The target was a YHS domain protein from Alphaproteobacteria.

Target sequence: MTKTTSFTKSLLGGLAFSVALATSSLAAGVDVNASSTGLAMQGYDPVAYFTEGEANKGSYKLTSTFDEATYWFTSEENKELFEANPEAYVPAYGGYCAFGAAMGFKFDGDPHQWKIVDDVLYLNLSKDIQERWVEDIPGYIEKADVNWETIEDAAPAELLQ

Starting minibinder: VTLADLDRNDRILLAFLRLYERAARTGVGIDASDPDAAFFYEDMREHLAERIEELAEERRRRQ

The two are predicted to dock like this:
């Protein structure tokens, strides 16, 4: 059981907490791979991979926003599943290429180059990258998880300077 | 085809290629001897070359 009283006293220096919240408001295009209009996954339905086993493009009429990015869905049912638990369906590494994240960079993930591993959706940049990635999925995930701690808040271009 | 013709993703690919090539020459930064880094570099180079050819073809069609 966490002790709420002790934790809240620590947060009374809350200017740092407020600053962290302000930085999270700029997630689209940084933490999450999204277009200039905020559209994630090029409009491909993140739920459909789990429920239909396919890369299916959603409808602009069926949308939900999570972490400042917009997702499209193929059905009202998929939209409802997403809204109940968006973390279950959003791709790892903000939808950037999982192999790229293992290298410490953010590159577009191709919605057609996908794989679900341990109930987590991963995207890759290309067929050839995915073929390499599947040769050592646990190894690349471990590298990407470590790298993500430091690159999550950096824009793709910032990582290439 | 010029830098102005490249979209954001293309520019990120180009920047990565330049960073890798510099690391290969200087030994600083990306470990260019890592087979994964070399594989990623070659795939990115092929992708960008294909993009440049597509953009050049599009310009021909508009003319």
């Amino acid at each position: 059981m966490t002790k709420t009283t002790s934790f809240t006293k620590s947060l009374l220096g809350g200017l740092a907490f407020s600053v962290a919240l302000a930085t999270s408001s700029l997630a689209a295009g940084v933490d999450v791979n999204a277009s200039s209009t905020g559209l994630a996954m090029q409009g491909y339905d993140p739920v459909a991979y789990f429920t239909e086993g396919e890369a299916n493009k959603g409808s602009y009429k069926l949308t939900s926003t999570f972490d400042e990015a917009t997702y499209w869905f193929t059905s009202e049912e998929n939209k409802e599943l997403f809204e109940a638990n968006p973390e279950a369906y959003v791709p790892a590494y903000g939808g950037y290429c999982a192999f790229g994240a293992a290298m410490g960079f953010k590159f577009d993930g191709d919605p057609h180059q996908w794989k679900i591993v341990d109930d987590v959706l991963y995207l890759n940049l290309s067929k050839d990258i995915q073929e390499r990635w599947v040769e050592d999925i646990p190894g690349y995930i471990e590298k990407a998880d470590v790298n993500w701690e430091t690159i999550e808040d950096a824009a793709p271009a910032e990582l290439l300077q | 085809v010029t830098l102005a013709d490249l979209d954001r993703n293309d520019r990120i690919l180009l920047a990565f290629l330049r960073l890798y090539e510099r690391a290969a020459r200087t030994g600083v930064g990306i470990d260019a001897s890592d087979p994964d880094a070399a594989f990623f570099y070659e795939d990115m180079r092929e992708h960008l070359a294909e993009r440049i050819e597509e953009l050049a073809e599009e310009r021909r069609r508009r003319q």

All structures and binding effects here are model predictions, and experiments might show something different.

## Step 1: Ala15Val and Phe16Lys

Two substitutions came together in the binder's first helix: Ala15Val and Phe16Lys. Both original residues touched target Leu160, and Phe16 also lay against target Phe105 and Phe107. The variant scored far below the starting design, which remained the reference. The model could not place it reliably. A charge among hydrophobic side chains was a plausible cause, but neither substitution was tested alone.

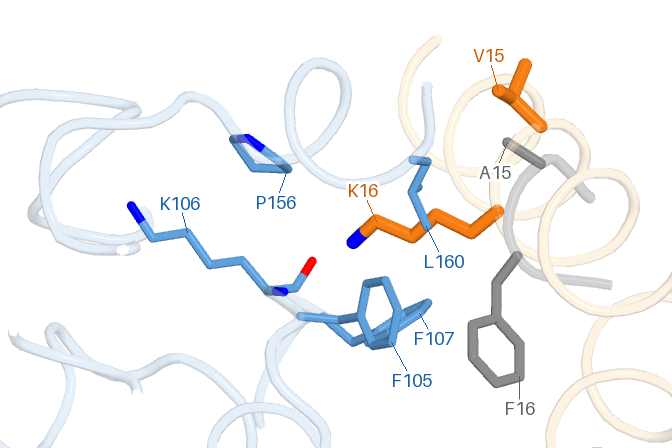
Ala15Val and Phe16Lys overlaid on the reference pose near target Phe105, Phe107 and Leu160, with old side chains gray, new ones orange and target residues blue. The close-ups each come from a single predicted structure, whose polar contacts are dashed; the text counts only contacts that most of the models share.

## Step 2: Phe16Leu

Phe16Leu replaced the binder ring touching target Phe105, Phe107 and Leu160 with an aliphatic side chain. Predicted affinity fell sharply, and no convincing binding arrangement emerged. Hydrophobicity alone was apparently not enough here.

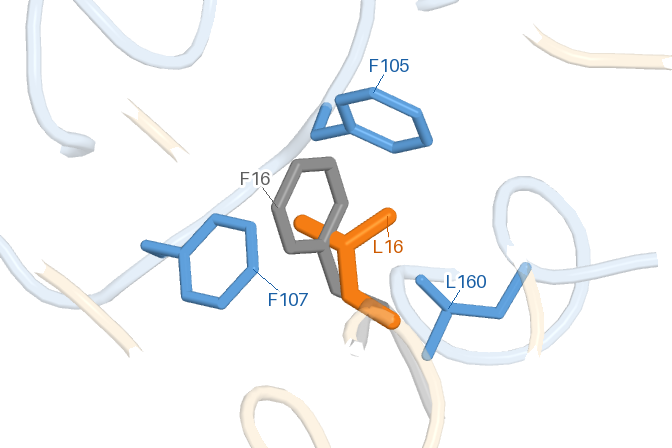
Phe16Leu beside target Phe105, Phe107 and Leu160.

## Step 3: Phe39Gln

In the binder's second helix, Phe39Gln removed a ring that rested on target Asp128, Ile129 and Arg132. The predicted effect was neutral, and the reference stayed. Gln39 touched only Arg132, and the binder shifted: its Asp36 lost a salt bridge to target Arg132, while its Arg8 gained one to target Asp108. Gains and losses may have cancelled.

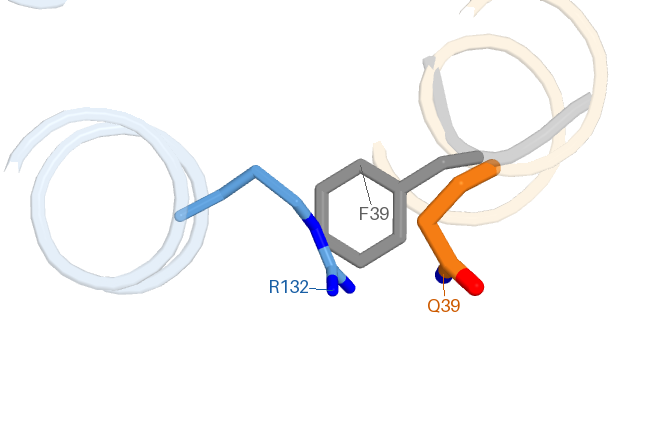
Phe39Gln beside target Arg132, with the old binder overlaid on the new pose.

## Step 4: Leu19Ala

Leu19Ala shortened a first-helix side chain that contacted target Phe105 and Leu160. The variant scored level with the reference and was not kept. Ala19 only grazed Leu160, while binder Arg8 gained a salt bridge to target Asp108. Either the leucine contributed little or that bridge compensated.

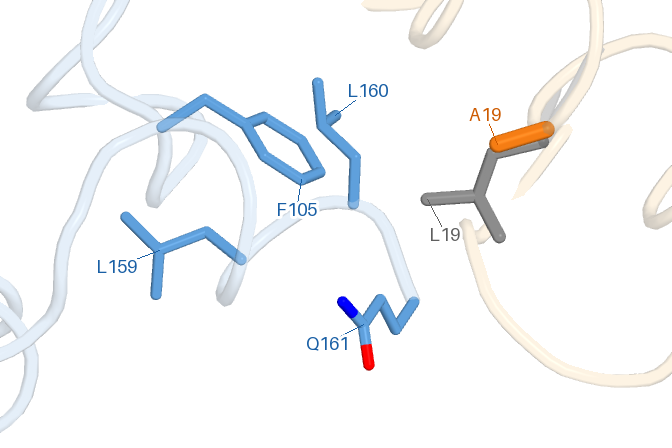
Leu19Ala near target Phe105, Leu159 and Leu160.

## Step 5: Met44Val

Met44Val put a shorter, branched residue in the second helix, where methionine reached target Phe107 and Leu125. It outperformed the starting design in silico and became the reference. Val44 merely brushed Leu125, and binder Ile12 gained contact with target Ala157. A compact side chain may have let the helices settle more comfortably.

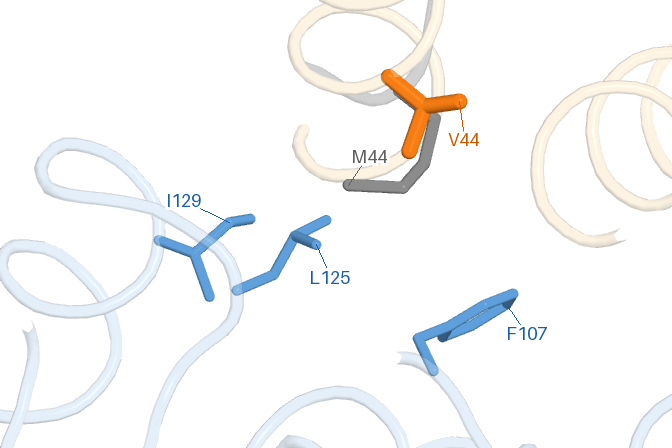
Met44Val among target Phe107, Leu125 and Ile129.

## Step 6: Pro35Glu

Early in the second helix, Pro35Glu replaced a proline whose backbone hydrogen-bonded to target Arg132. Predicted affinity hardly moved, so proline stayed. Glu35 made only marginal contact with the arginine, and the opposite charges formed no salt bridge.

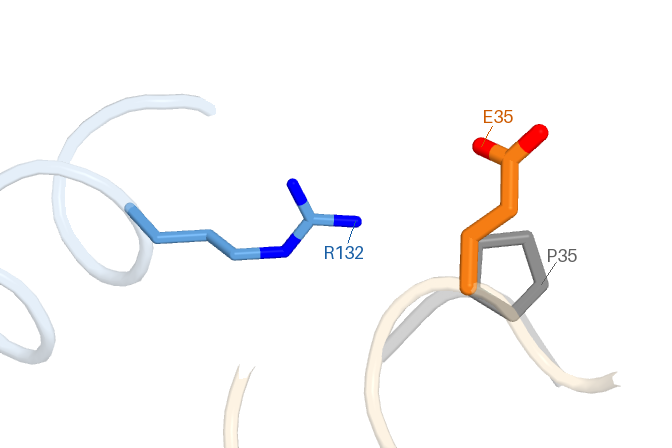
Pro35Glu beside target Arg132.

## Step 7: Asn9His

Asn9His changed a first-helix residue that touched and hydrogen-bonded to target Asp108. The variant roughly matched the reference without replacing it. Histidine kept both interactions, probably explaining the tolerance, although binder Pro35 lost its hydrogen bond to target Arg132.

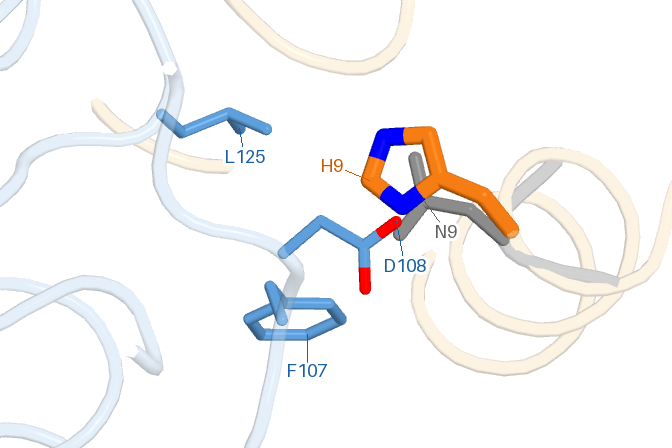
Asn9His near target Phe107, Asp108 and Leu125.

## Step 8: Phe16Val

Phe16Val exchanged the binder ring against target Phe105, Phe107 and Leu160 for a small branched side chain. The predicted effect was positive, and Val16 joined Val44 in the reference. Of those partners, valine retained only Phe105. Elsewhere, binder Tyr20 reached that same ring and binder Asp34 formed a salt bridge with target Lys143. These adjustments may have helped, but the contacts did not explain why leucine, tested with Met44 still present, had fared so differently.

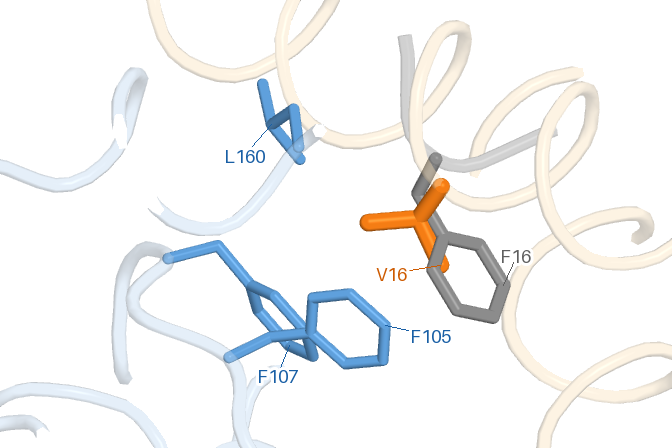
Phe16Val beside target Phe105, Phe107 and Leu160.

## Step 9: His47Asn

His47Asn shortened a second-helix residue that leaned on target Leu125. The modelled interface deteriorated, and histidine was retained. Asn47 only skimmed target Ser126, and binder Phe40 lost contact with target Met103 and Phe105. New polar contacts to target Arg132 apparently could not offset the lost packing.

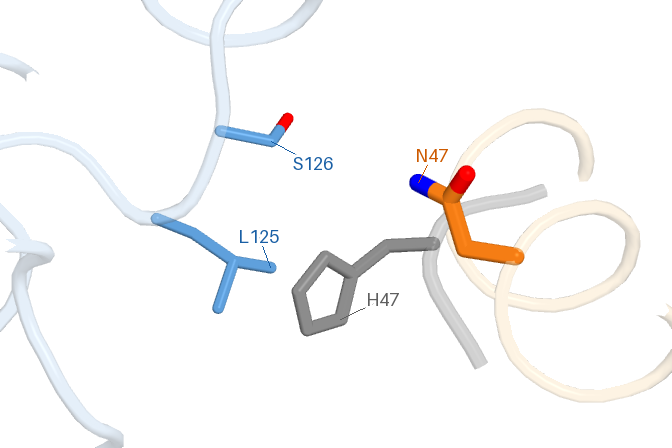
His47Asn near target Leu125 and Ser126.

## Step 10: Phe40Met

Phe40Met altered the second-helix residue nestled among target Phe99, Met103, Phe105, Phe107 and Ile129. It made no clear difference in silico and was not carried forward. Methionine reached all of these except Ile129, suggesting that a large, flexible hydrophobic side chain could stand in for the ring.

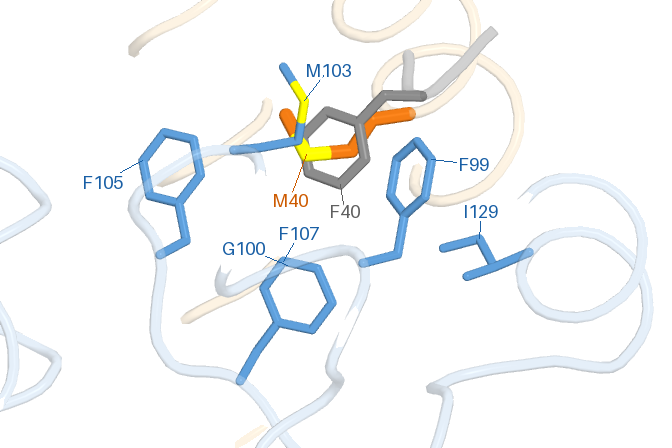
Phe40Met among target Phe99, Met103, Phe105, Phe107 and Ile129.

## Step 11: Phe39Asp

Phe39Asp introduced an acid where the binder's ring now touched only target Arg132. The variant underperformed badly in silico, even though Asp39 kept that contact and added a salt bridge. Since neutral glutamine had been tolerated earlier, charge was the likely problem. A carboxylate is costly to strip of water, and this one sat near binder Asp36 and Asp43 and target Asp128.

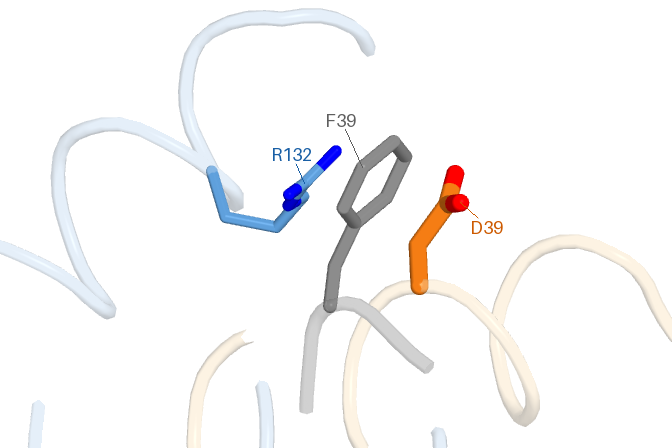
Phe39Asp beside target Arg132.

## Step 12: Phe39Glu

Phe39Glu replaced the same binder ring on target Arg132 with a longer acid. Predicted affinity fell steeply, leaving the reference unchanged. No reliable pose was available to inspect, but the result supported the idea that negative charge was unwelcome here at either length.

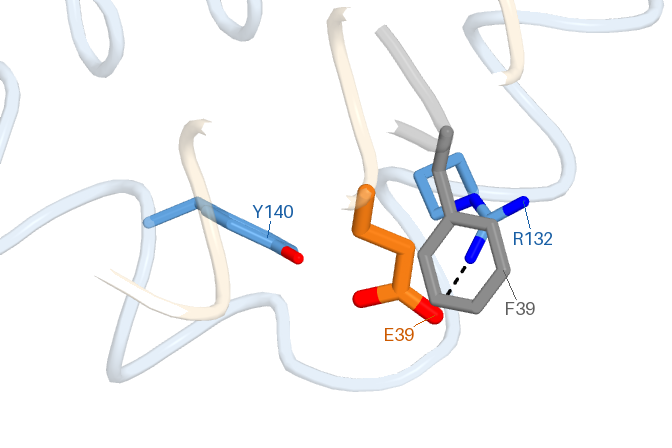
Phe39Glu near target Arg132 and Tyr140.

## Step 13: Glu42Arg and Asp43Glu

Glu42Arg and Asp43Glu changed neighbors in the second helix. Glu42 had no lasting target contact, while Asp43 touched target Ile129, formed a salt bridge with target Arg132 and sat against the like-charged target Asp128. The pair scored about even with the reference and was dropped. Arg42 found no steady partner either. Glu43 lost the bridge and stayed against Ile129 and Asp128, so any repulsion presumably persisted.

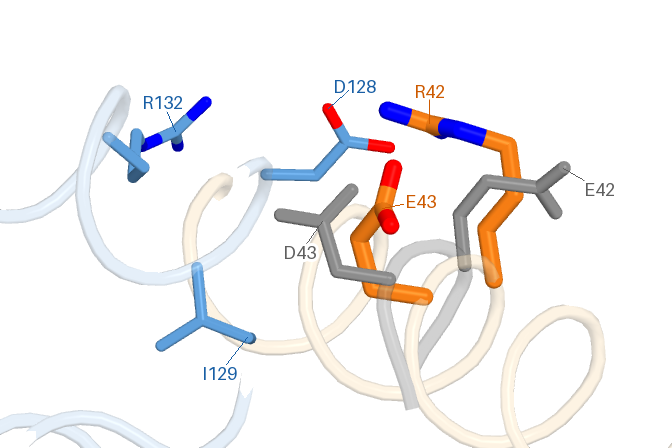
Glu42Arg and Asp43Glu with target Asp128, Ile129 and Arg132.

## Step 14: Ala15Tyr

Ala15Tyr placed a large ring where the binder's methyl group met target Leu160. The predicted effect was strongly negative, and alanine stayed. Tyr15 still touched Leu160 and gained no other partner. The position may have had little room for bulk, though the contacts alone did not explain so large a drop.

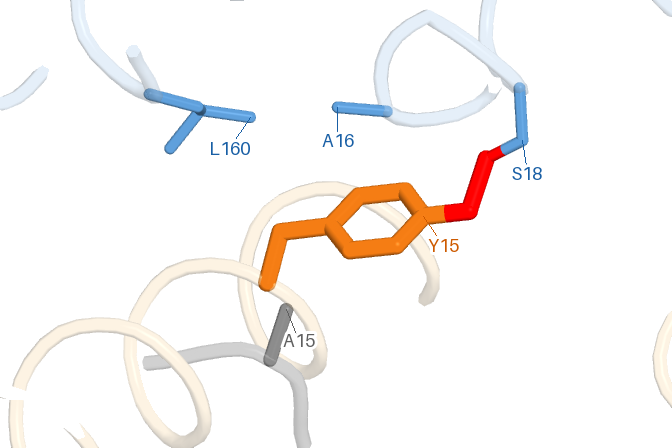
Ala15Tyr with target Ala16, Ser18 and Leu160.

## Step 15: Val16Phe and Asp43Ala

Val16Phe restored the binder's ring where valine touched target Phe105, and Asp43Ala removed the acid contacting target Asp128, Ile129 and Arg132. The modelled interface improved, and both substitutions entered the reference. Phe16 reached target Phe105 and Phe107, binder Ile12 regained target Phe107 and Ala157, and Ala43 kept only Ile129. Fuller hydrophobic packing and less repulsion from Asp128 were both plausible reasons, but this step could not separate them.

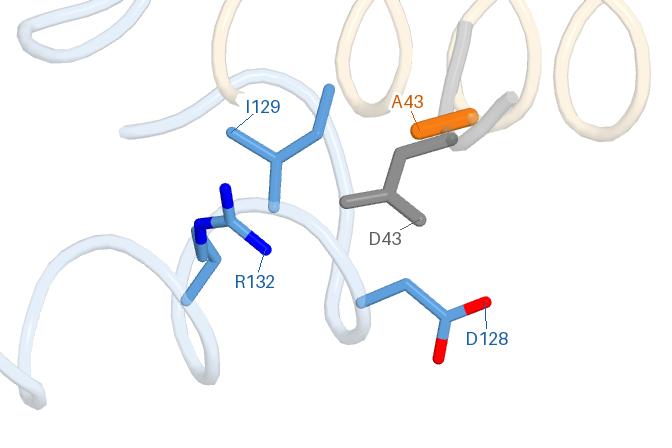
Asp43Ala beside target Asp128, Ile129 and Arg132.

## Step 16: Phe40Pro

Phe40Pro replaced the binder ring surrounded by target Phe99, Gly100, Met103, Phe107 and Ile129. The variant scored far below the reference and could not be positioned with confidence. Unlike methionine, proline probably left the pocket unfilled, and it may also have distorted the helix.

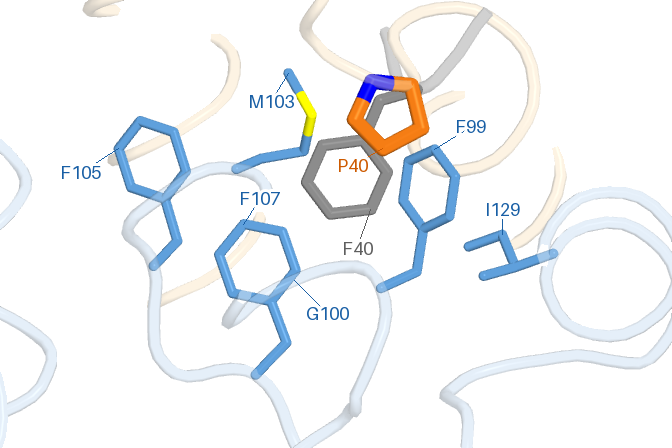
Phe40Pro overlaid on the reference pose among target Phe99, Met103, Phe107 and Ile129.

## Step 17: Val44Arg

Val44Arg put a long, charged side chain where the binder's valine now touched target Phe107. Predicted affinity fell, so valine remained. Arg44 reached target Leu125, hydrogen-bonded to target Ser126 and formed a salt bridge with target Asp128. However, binder Leu13 lost Leu125, and binder Arg8 lost a hydrogen bond to target Asn33. As with methionine, length may have hindered the surrounding fit.

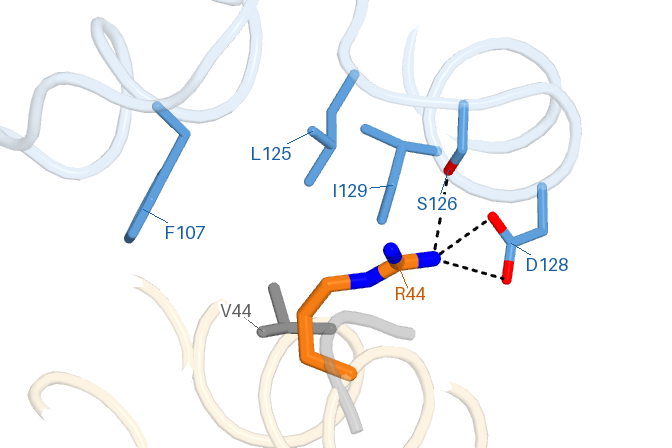
Val44Arg among target Phe107, Leu125, Ser126 and Asp128.

## What the predictions favored

The best design came from step 15. It scored far above the starting design, had a confidently modelled interface and differed only by Asp43Ala and Met44Val.

Final sequence: VTLADLDRNDRILLAFLRLYERAARTGVGIDASDPDAAFFYEAVREHLAERIEELAEERRRRQ

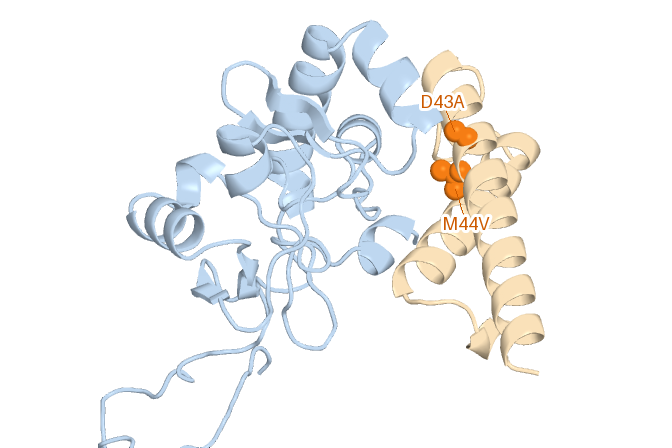
The final complex, with the target pale blue, the binder pale orange and the Asp43Ala and Met44Val side chains as orange spheres.

The predictions favored hydrophobic coverage from both binder helices. In the first, Ile12, Leu13, Ala15 and Phe16 covered the patch formed by target Phe105, Phe107 and Leu160. Position 15 did best as alanine. Position 16 accepted phenylalanine or valine, whereas leucine fared poorly in the one background tried. In the second helix, position 40 suited a large hydrophobic residue facing target Phe99 and Met103. Compact valine did best at 44, histidine beat asparagine at 47, and the best design had a small, uncharged residue at 43.

Binder Arg8 paired with target Asp108, and binder Asp36 with target Arg132 and Lys143, although neither binder residue was varied. Binder positions 9, 19 and 35 tolerated the substitutions tried.

The predictions argued against acids at binder position 39, proline at 40, a bulky ring at 15 and long side chains at 44. At both 39 and 44, they preferred a hydrophobic contact to a new salt bridge.